Engineer: The target is the bacterial protein dodecin: MGDHIYKIIELAGSSTTTVEDAIQNAIARASKTIRNMRWFEVIETRGRIENGKVARWEVIIKVGFVLEDTL
The starting binder is an antibody Fv: VH: EVQLVESGGGLVQPGGSLRLSCAASGFTLRGYGMHWVRQAPGKGLEWVASIIAALSITSYADSVKGRFTISADTSKNTAYLQMNSLRAEDTAVYYCARPRKAVGPGLRYSFEISLDYWGQGTLVTVSS VL: DIQMTQSPSSLSASVGDRVTITCRASQSDALIFAWYQQKPGKAPKLLIYSADKLQSGVPSRFSGSRSGTDFTLTISSLQPEDFATYYCQQSLNFSLTFGQGTKVEIK

Modelled complex:
Amino acid sequence: MGDHIYKIIELAGSSTTTVEDAIQNAIARASKTIRNMRWFEVIETRGRIENGKVARWEVIIKVGFVLEDTL
Amino acid sequence: EVQLVESGGGLVQPGGSLRLSCAASGFTLRGYGMHWVRQAPGKGLEWVASIIAALSITSYADSVKGRFTISADTSKNTAYLQMNSLRAEDTAVYYCARPRKAVGPGLRYSFEISLDYWGQGTLVTVSS
Amino acid sequence: DIQMTQSPSSLSASVGDRVTITCRASQSDALIFAWYQQKPGKAPKLLIYSADKLQSGVPSRFSGSRSGTDFTLTISSLQPEDFATYYCQQSLNFSLTFGQGTKVEIK
Repeated sequence: MGDHIYKIIELAGSSTTTVEDAIQNAIARASKTIRNMRWFEVIETRGRIENGKVARWEVIIKVGFVLEDTL
Repeated sequence: EVQLVESGGGLVQPGGSLRLSCAASGFTLRGYGMHWVRQAPGKGLEWVASIIAALSITSYADSVKGRFTISADTSKNTAYLQMNSLRAEDTAVYYCARPRKAVGPGLRYSFEISLDYWGQGTLVTVSS
Repeated sequence: DIQMTQSPSSLSASVGDRVTITCRASQSDALIFAWYQQKPGKAPKLLIYSADKLQSGVPSRFSGSRSGTDFTLTISSLQPEDFATYYCQQSLNFSLTFGQGTKVEIK
């Protein structure tokens, strides 16, 4: 965890292929606007069912990041 | 005692394939993950691929994406690097290395990747 | 996408000298930083993690520091066993990048 104070957010990620891709999509999108992300934690995974198939994987994650002025 | 032992290196022709193994002991691979780092003769260190075993998350350097596949068999406590479509520039000593931080409770993964244990390396030579 | 410049590429110093090696990162979120020592024919060894924290078993003459995007490894009093090549390394999300290395030679 390190010796920093973390700001924590929750993100919802999704993918039509895999849970791990859903996680990576959420991290990639967050990284465009959030600096100094230090860790993520998987809270929940879900699947949306359509026509007897899993059409989309969804994931809820927490992301901890350090505010730049506290580095 | 934490140990990492690479194997599977050797001489291979361009376009060929090779599978490297990294046998881990002294810790549980599922609780950590594994990183492959290579070093061409007389050159610096180059990250190749990583796996977070508990989450099946993999990542690759652009130079190897699409050609190399990292995997883990947690029942054998062993990570693998499948190398396909090998090129002369893939000639290097390949190290496996463990991240200092374990995957935490609730599958928490730290983006701080510092590699506290390394194997001794296995040489891959790609030459006609 | 993360760019690093490690300097110098080599240096010569005498036993007892203070040695400083610098890496510059192209982006400020590359603050997750480590330093490694590698001797010929051996695997790298972790010296410093989190930019300034000393790995267990590493002599206290090694230290790391950061100023903005400049990261520094210092050896306060060079010893004969410190002849080696040193690498900085940063991580961002799921990716790692190493500096090109600094060869330290003992005069």
Where does it sit?

Analyst: Every structure and outcome here is computed, not measured. Numbering runs sequentially along each chain. The site spans a target helix carrying E20, I23, Q24 and I27, a strand from R38 to V42, and nearby loops. Heavy-chain CDR-H3 pairs backbone to backbone with the strand, while CDR-H2 and light-chain CDR-L3 reach the helix. Each candidate is compared with the incumbent, the best design so far.

Engineer: Would you keep or drop heavy-chain Y109A+S110G with light-chain S28A?

Analyst: Drop it; predicted binding suffers badly. Heavy-chain Y109 lies against target F40 and hydrogen-bonds to its backbone, while both serines only graze the target. The candidate has no reliable pose. Losing the ring and loosening the loop with glycine could both contribute.

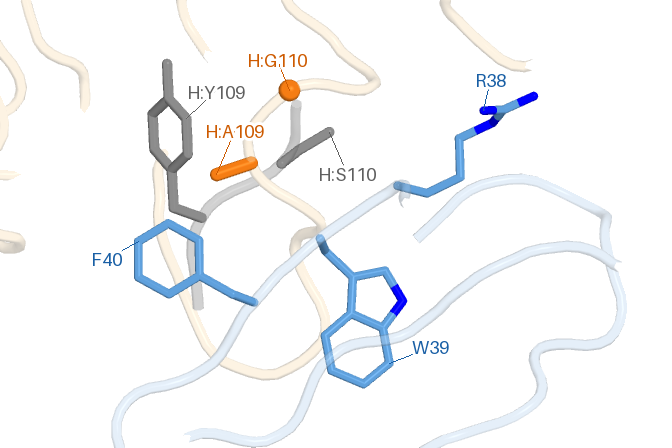
Heavy-chain Y109A+S110G, overlaid on the earlier pose near target R38, W39 and F40, with old side chains gray, new ones orange and target residues blue. The close-ups each come from a single predicted structure, whose polar contacts are dashed; the description keeps to bonds found in a majority of the models.

Engineer: Is binding preserved with heavy-chain L55F+S56E and light-chain F94Y?

Analyst: No, it's predicted to fall sharply, with no dependable placement. Heavy-chain L55 touches target F40, and light-chain F94 nestles among target Q24, I27 and F40. The tyrosine brings a hydroxyl into that largely nonpolar patch, and the glutamate may repel target E20, but their effects can't be separated.

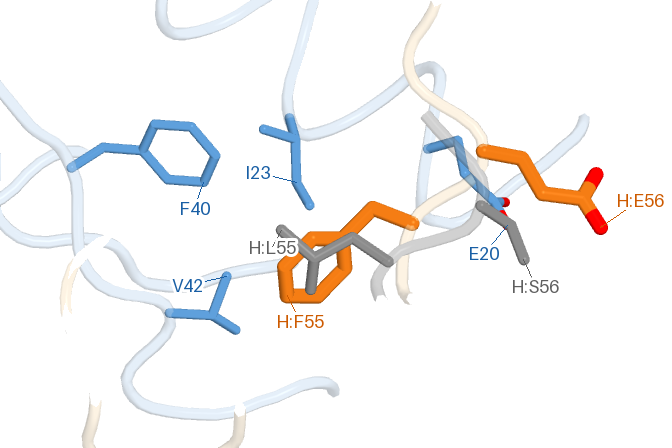
Heavy-chain L55F+S56E near target E20, I23, F40 and V42.

Engineer: Would it bind better or worse after heavy-chain E112Y with light-chain F94Y?

Analyst: Much worse, apparently; the model can't place it reliably. Heavy-chain E112 only brushes target R38, though its charge may help. Light-chain F94Y recurs, which casts suspicion on the hydroxyl without isolating it.

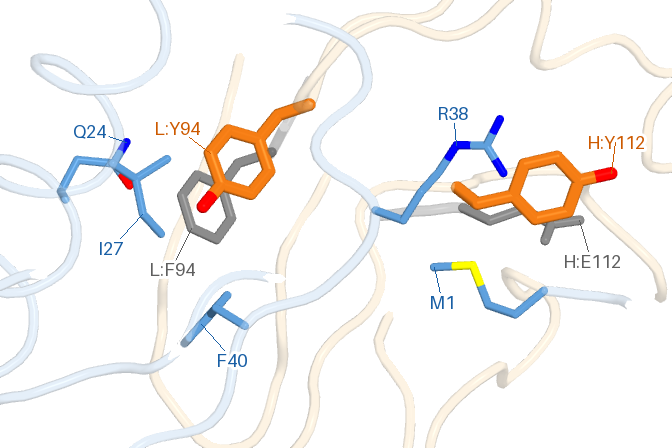
Light-chain F94Y and heavy-chain E112Y near target M1, Q24, I27, R38 and F40.

Engineer: Does light-chain D29N+F33L+N93L make a better or a worse binder?

Analyst: A better one in the prediction, and it becomes the incumbent. Light-chain N29 stays against target R35 but gives up the salt bridge, and position 33 has no lasting target contact either way. Light-chain L93 replaces a polar amide beside target I27, plausibly a better hydrophobic match, though the credit belongs to the set.

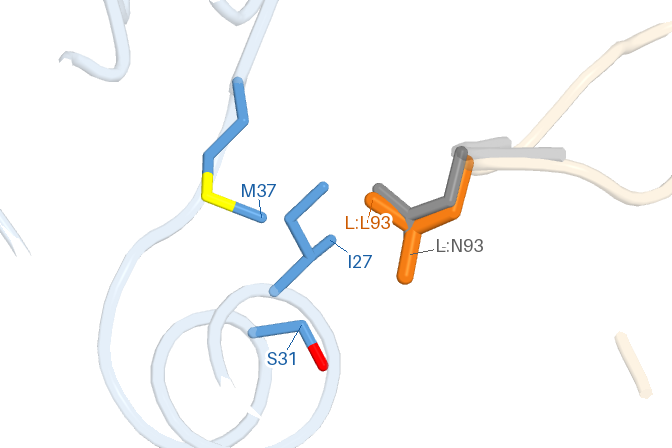
Light-chain N93L near target I27, S31 and M37.

Engineer: Keep or drop heavy-chain R108K with light-chain D52R?

Analyst: Either way; predicted binding hardly shifts, so the incumbent stays. The heavy-chain lysine rests against target W39 and E41 without arginine's salt bridge to E41, and light-chain position 52 loses a faint touch on target M1. Heavy-chain L107 gains target V42 while heavy-chain I57 loses target I23, so the changes may offset.

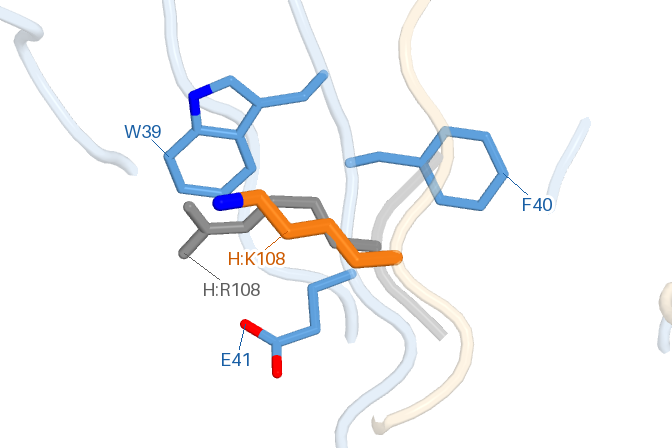
Heavy-chain R108K near target W39, F40 and E41.

Engineer: Does binding survive heavy-chain G106I with light-chain L93E+F94L?

Analyst: No, the predicted loss is large and the pose uncertain. The light-chain pair puts a charge beside target I27 and removes the ring that meets target F40, both plausibly costly. Heavy-chain I106 also adds a branched, nonpolar side chain where glycine skims target E41.

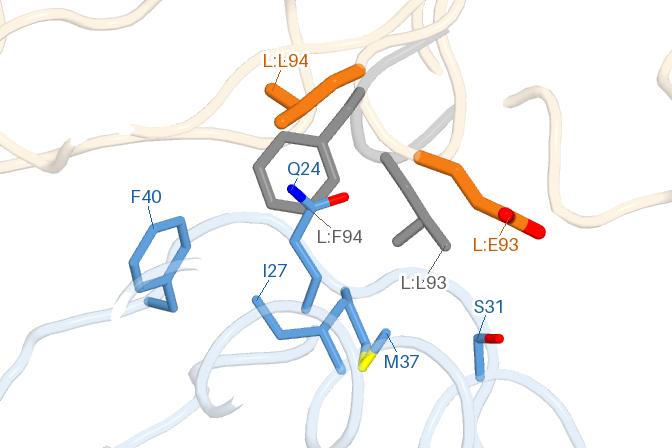
Light-chain L93E+F94L, overlaid on the earlier pose near target Q24, I27, S31, M37 and F40.

Engineer: Better or worse after heavy-chain L55H+Y109L with light-chain L31T?

Analyst: Far worse, by prediction, with no trustworthy pose. In the incumbent, heavy-chain L55 and Y109 both meet target F40, and light-chain L31 meets target N36 and L71. A more polar histidine and the loss of tyrosine's ring may disturb the packing around F40 together.

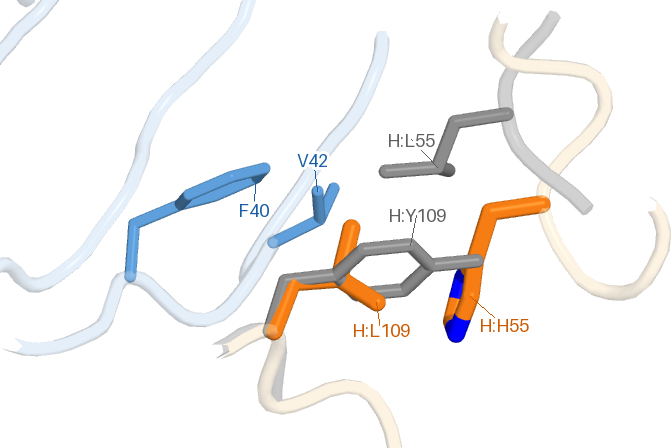
Heavy-chain Y109L+L55H near target F40 and V42.

Engineer: Does light-chain F94Q alone make a better or a worse binder?

Analyst: A worse one, as modelled. Glutamine keeps none of phenylalanine's steady contacts with target Q24, I27 and F40. Heavy-chain I52 picks up target F40 and heavy-chain L55 picks up target I23, without making up the loss. This isolated change suggests the patch favors a nonpolar ring, consistent with the tyrosine and leucine candidates.

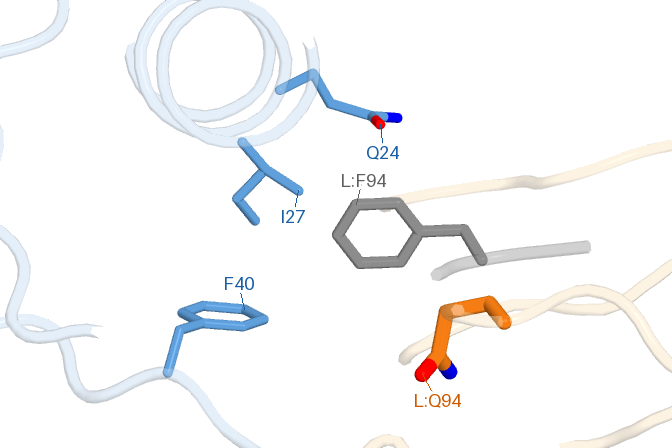
Light-chain F94Q near target Q24, I27 and F40.

Engineer: Would you keep heavy-chain T58R or drop it?

Analyst: Either way; computed binding is about level, and the incumbent stands. A backbone hydrogen bond to target Q24 gives way to glancing contact with target E20 and Q24. Arginine could pair with E20, but no salt bridge appears.

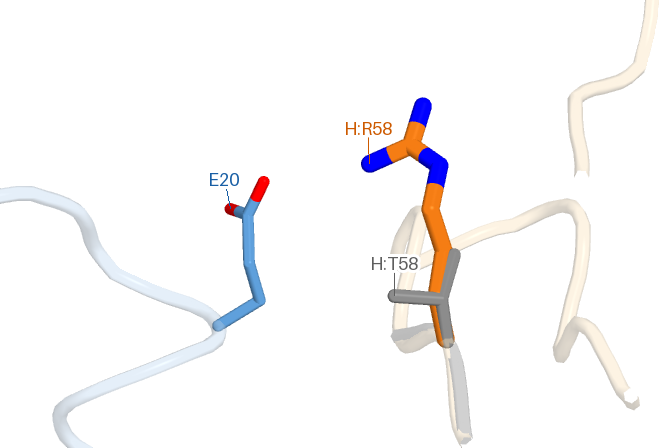
Heavy-chain T58R near target E20.

Engineer: Is binding preserved with heavy-chain L107I+F111Y?

Analyst: No, it's expected to drop steeply, and no convincing pose emerges. Heavy-chain L107 only skims the strand, whereas F111 sits among target I27, M37, R38, W39 and F40 and bonds to R38's backbone. That enclosure may leave no room for a hydroxyl, although the isoleucine could contribute.

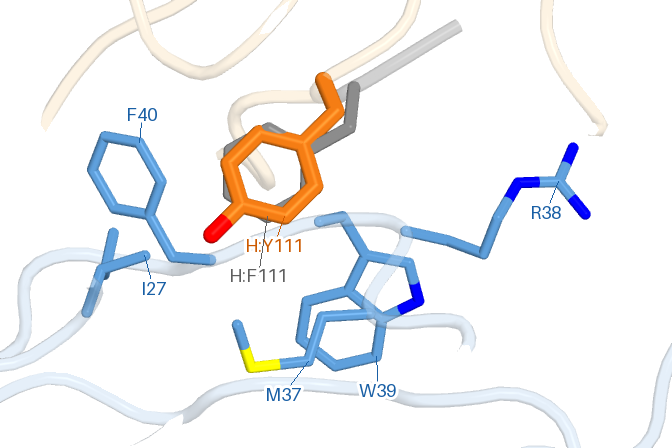
Heavy-chain F111Y near target I27, M37, R38, W39 and F40.

Engineer: Would it bind better or worse after heavy-chain L55F alone?

Analyst: Better, in the model, making this the incumbent. Phenylalanine meets the same target residues as leucine, F40 and V42, and its broader face probably covers them more fully. Its earlier poor showing therefore likely reflects the accompanying mutations or the different background.

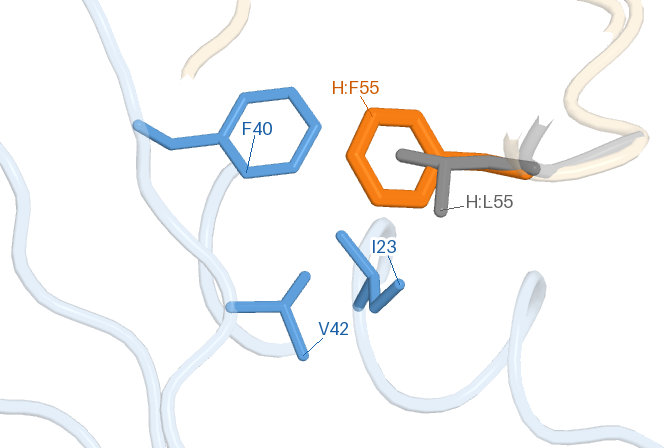
Heavy-chain L55F near target I23, F40 and V42.

Engineer: Does heavy-chain L107M+S110R+F111I give a better or a worse binder?

Analyst: A far worse one, computationally, with its placement unresolved. Isoleucine probably can't fill the hollow that heavy-chain F111 occupies, and arginine replaces a small serine near the positively charged target R38. Both candidates altering F111 also alter L107, so neither isolates the cause.

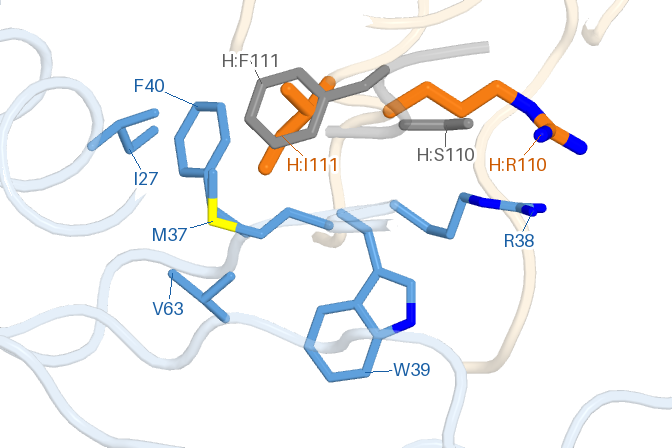
Heavy-chain F111I+S110R near target I27, M37, R38, W39, F40 and V63.

Engineer: Keep or drop heavy-chain S56N+G106R?

Analyst: Keep it as the new incumbent; predicted binding improves. Both original residues make only passing contact. Now heavy-chain N56 hydrogen-bonds to target E20, and heavy-chain R106 forms a salt bridge with target E41, despite the like charge of target K62 nearby. Heavy-chain L107 also gains a backbone bond to target V42, extending the strand pairing. Offering partners to these acids plausibly explains the gain.

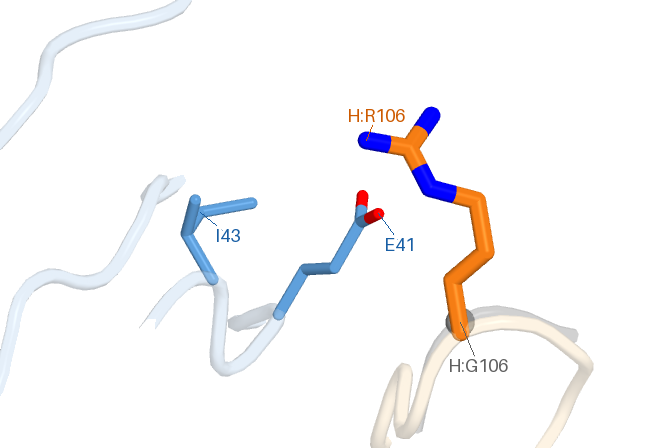
Heavy-chain G106R near target E41 and I43.

Engineer: Is binding preserved with heavy-chain F55L+N56S?

Analyst: No, it's reduced in the prediction. Leucine holds target F40 but loses V42, and serine touches target E20 without the hydrogen bond. Heavy-chain L107's backbone bond to target V42 also goes, so heavy-chain R106 apparently can't secure it alone.

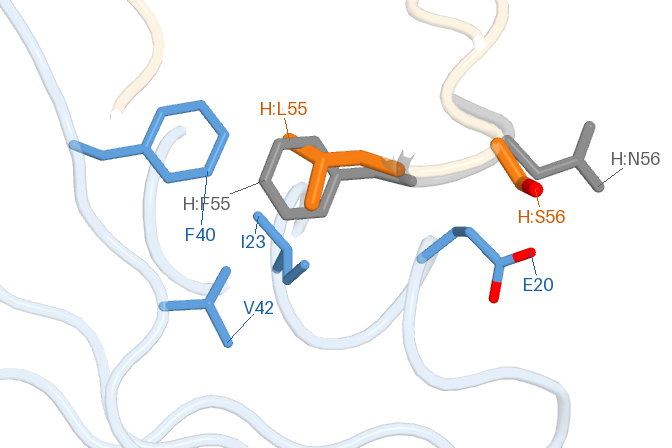
Heavy-chain F55L+N56S near target E20, I23, F40 and V42.

Engineer: Better or worse after heavy-chain A53G+A54P with light-chain L31R?

Analyst: Neither; it should be similar, so the incumbent remains. The two heavy-chain positions stay clear of the target, and light-chain position 31 swaps faint contacts with target R38 and L71 for M1 and H4. Heavy-chain F55 leaves target F40 for V19, I23 and T45, perhaps compensating as heavy-chain N56 loses its bond to target E20 and heavy-chain R106 its packing against target E41.

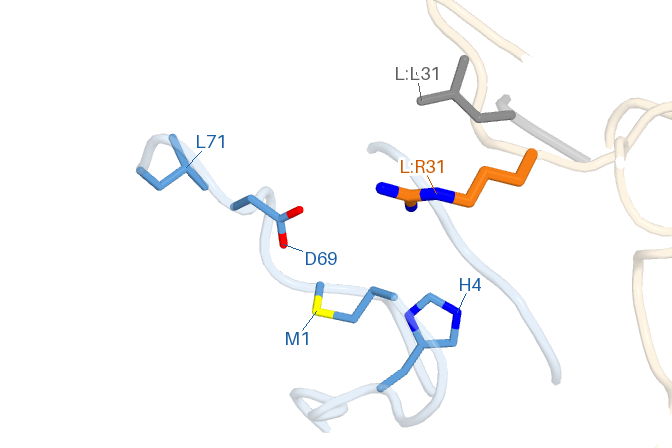
Light-chain L31R near target M1, H4, D69 and L71.

Engineer: Does heavy-chain N56S+K101Y with light-chain L31F make a better or a worse binder?

Analyst: A worse one, the prediction says. Light-chain F31 settles against target M1, H4, R38 and L71, but light-chain N29 leaves target R35. On the heavy chain, position 56 loses its bond to target E20 and position 101 its slight touch on target M1. Added contact at the edge seemingly doesn't cover those losses.

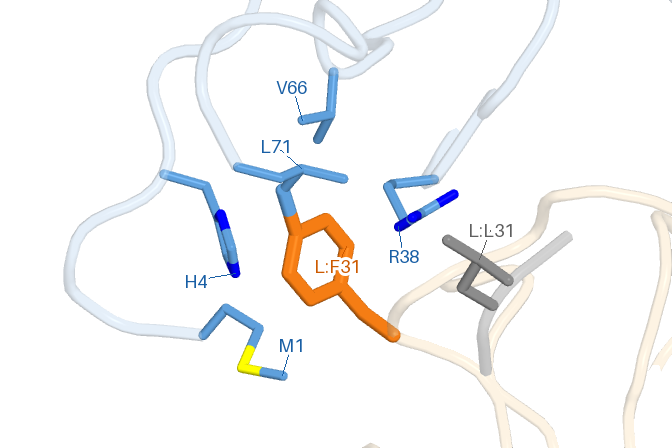
Light-chain L31F near target M1, H4, R38, V66 and L71.

Engineer: Would you keep or drop light-chain N29I+I32Q?

Analyst: Drop it; modelled binding suffers greatly. Light-chain Q32 keeps the contact with target R38 and adds a hydrogen bond, but light-chain I29 leaves target R35 and just grazes N36. Heavy-chain L107 loses its backbone bond to target V42, hinting at a wider shift, though the contacts don't fully explain so large a drop.

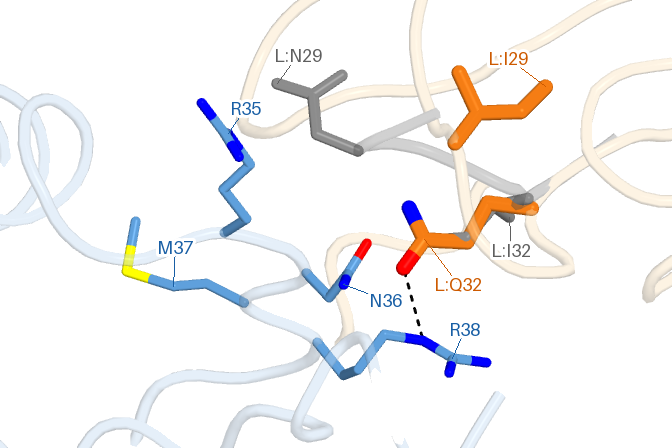
Light-chain I32Q+N29I near target R35, N36, M37 and R38.

Engineer: Is binding preserved with heavy-chain P99A and light-chain L31R?

Analyst: No, it's predicted to weaken. Heavy-chain position 99 has no stable target contact before or after, and light-chain R31 only brushes target H4 and R38. The contacts explain little. Since L31R also appears in a comparable candidate, proline may be helping to shape CDR-H3.

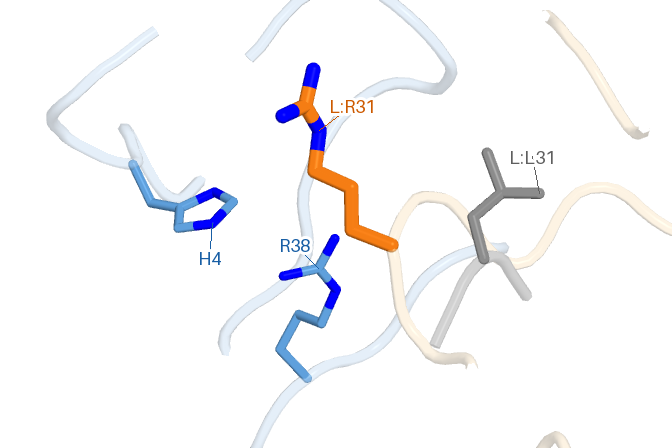
Light-chain L31R near target H4 and R38, with the old binder overlaid on the new pose.

Engineer: Which design comes out best overall?

Analyst: The one carrying heavy-chain L55F+S56N+G106R and light-chain D29N+F33L+N93L. It is predicted to bind far better than the start, with a confidently modelled interface. Its sequence is: VH: EVQLVESGGGLVQPGGSLRLSCAASGFTLRGYGMHWVRQAPGKGLEWVASIIAAFNITSYADSVKGRFTISADTSKNTAYLQMNSLRAEDTAVYYCARPRKAVGPRLRYSFEISLDYWGQGTLVTVSS VL: DIQMTQSPSSLSASVGDRVTITCRASQSNALILAWYQQKPGKAPKLLIYSADKLQSGVPSRFSGSRSGTDFTLTISSLQPEDFATYYCQQSLLFSLTFGQGTKVEIK

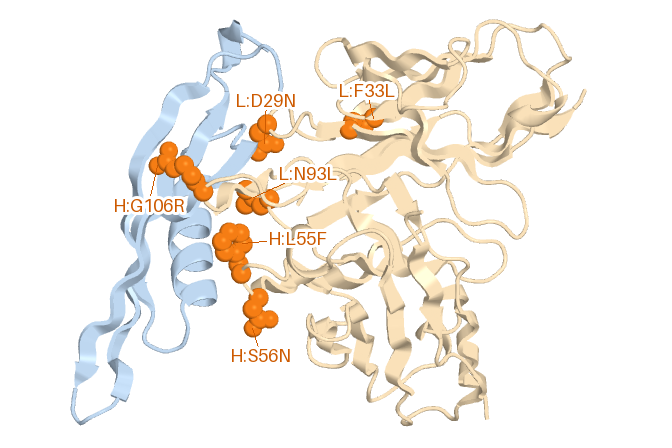
The whole final complex, with the target pale blue, the binder pale orange and side chains that differ from the start as orange spheres.

Engineer: What does this target want from a binder?

Analyst: The predictions favor backbone pairing with its strand, through heavy-chain L107, Y109 and F111 to target V42, F40 and R38. Around target F40 they favor aromatic rings: tyrosine at heavy-chain 109, and phenylalanine at heavy-chain 55 and 111 and light-chain 94. Single mutations support the choices at 55 and 94; the others rest on combinations. Leucine at light-chain 93 appears to suit target I27 and M37.

Around that core, they favor partners for the target's acids: asparagine at heavy-chain 56 for E20, and arginine at heavy-chain 106 and 108 for E41, though lysine at 108 appears tolerable. Light-chain N29 and I32 are best left against target R35 and R38.

They disfavor smaller or more polar replacements for the core rings, probably even an added hydroxyl, and likely a charge beside target I27. An extra hydrogen bond or more contact at the edge doesn't guarantee better predicted binding when contacts elsewhere slip.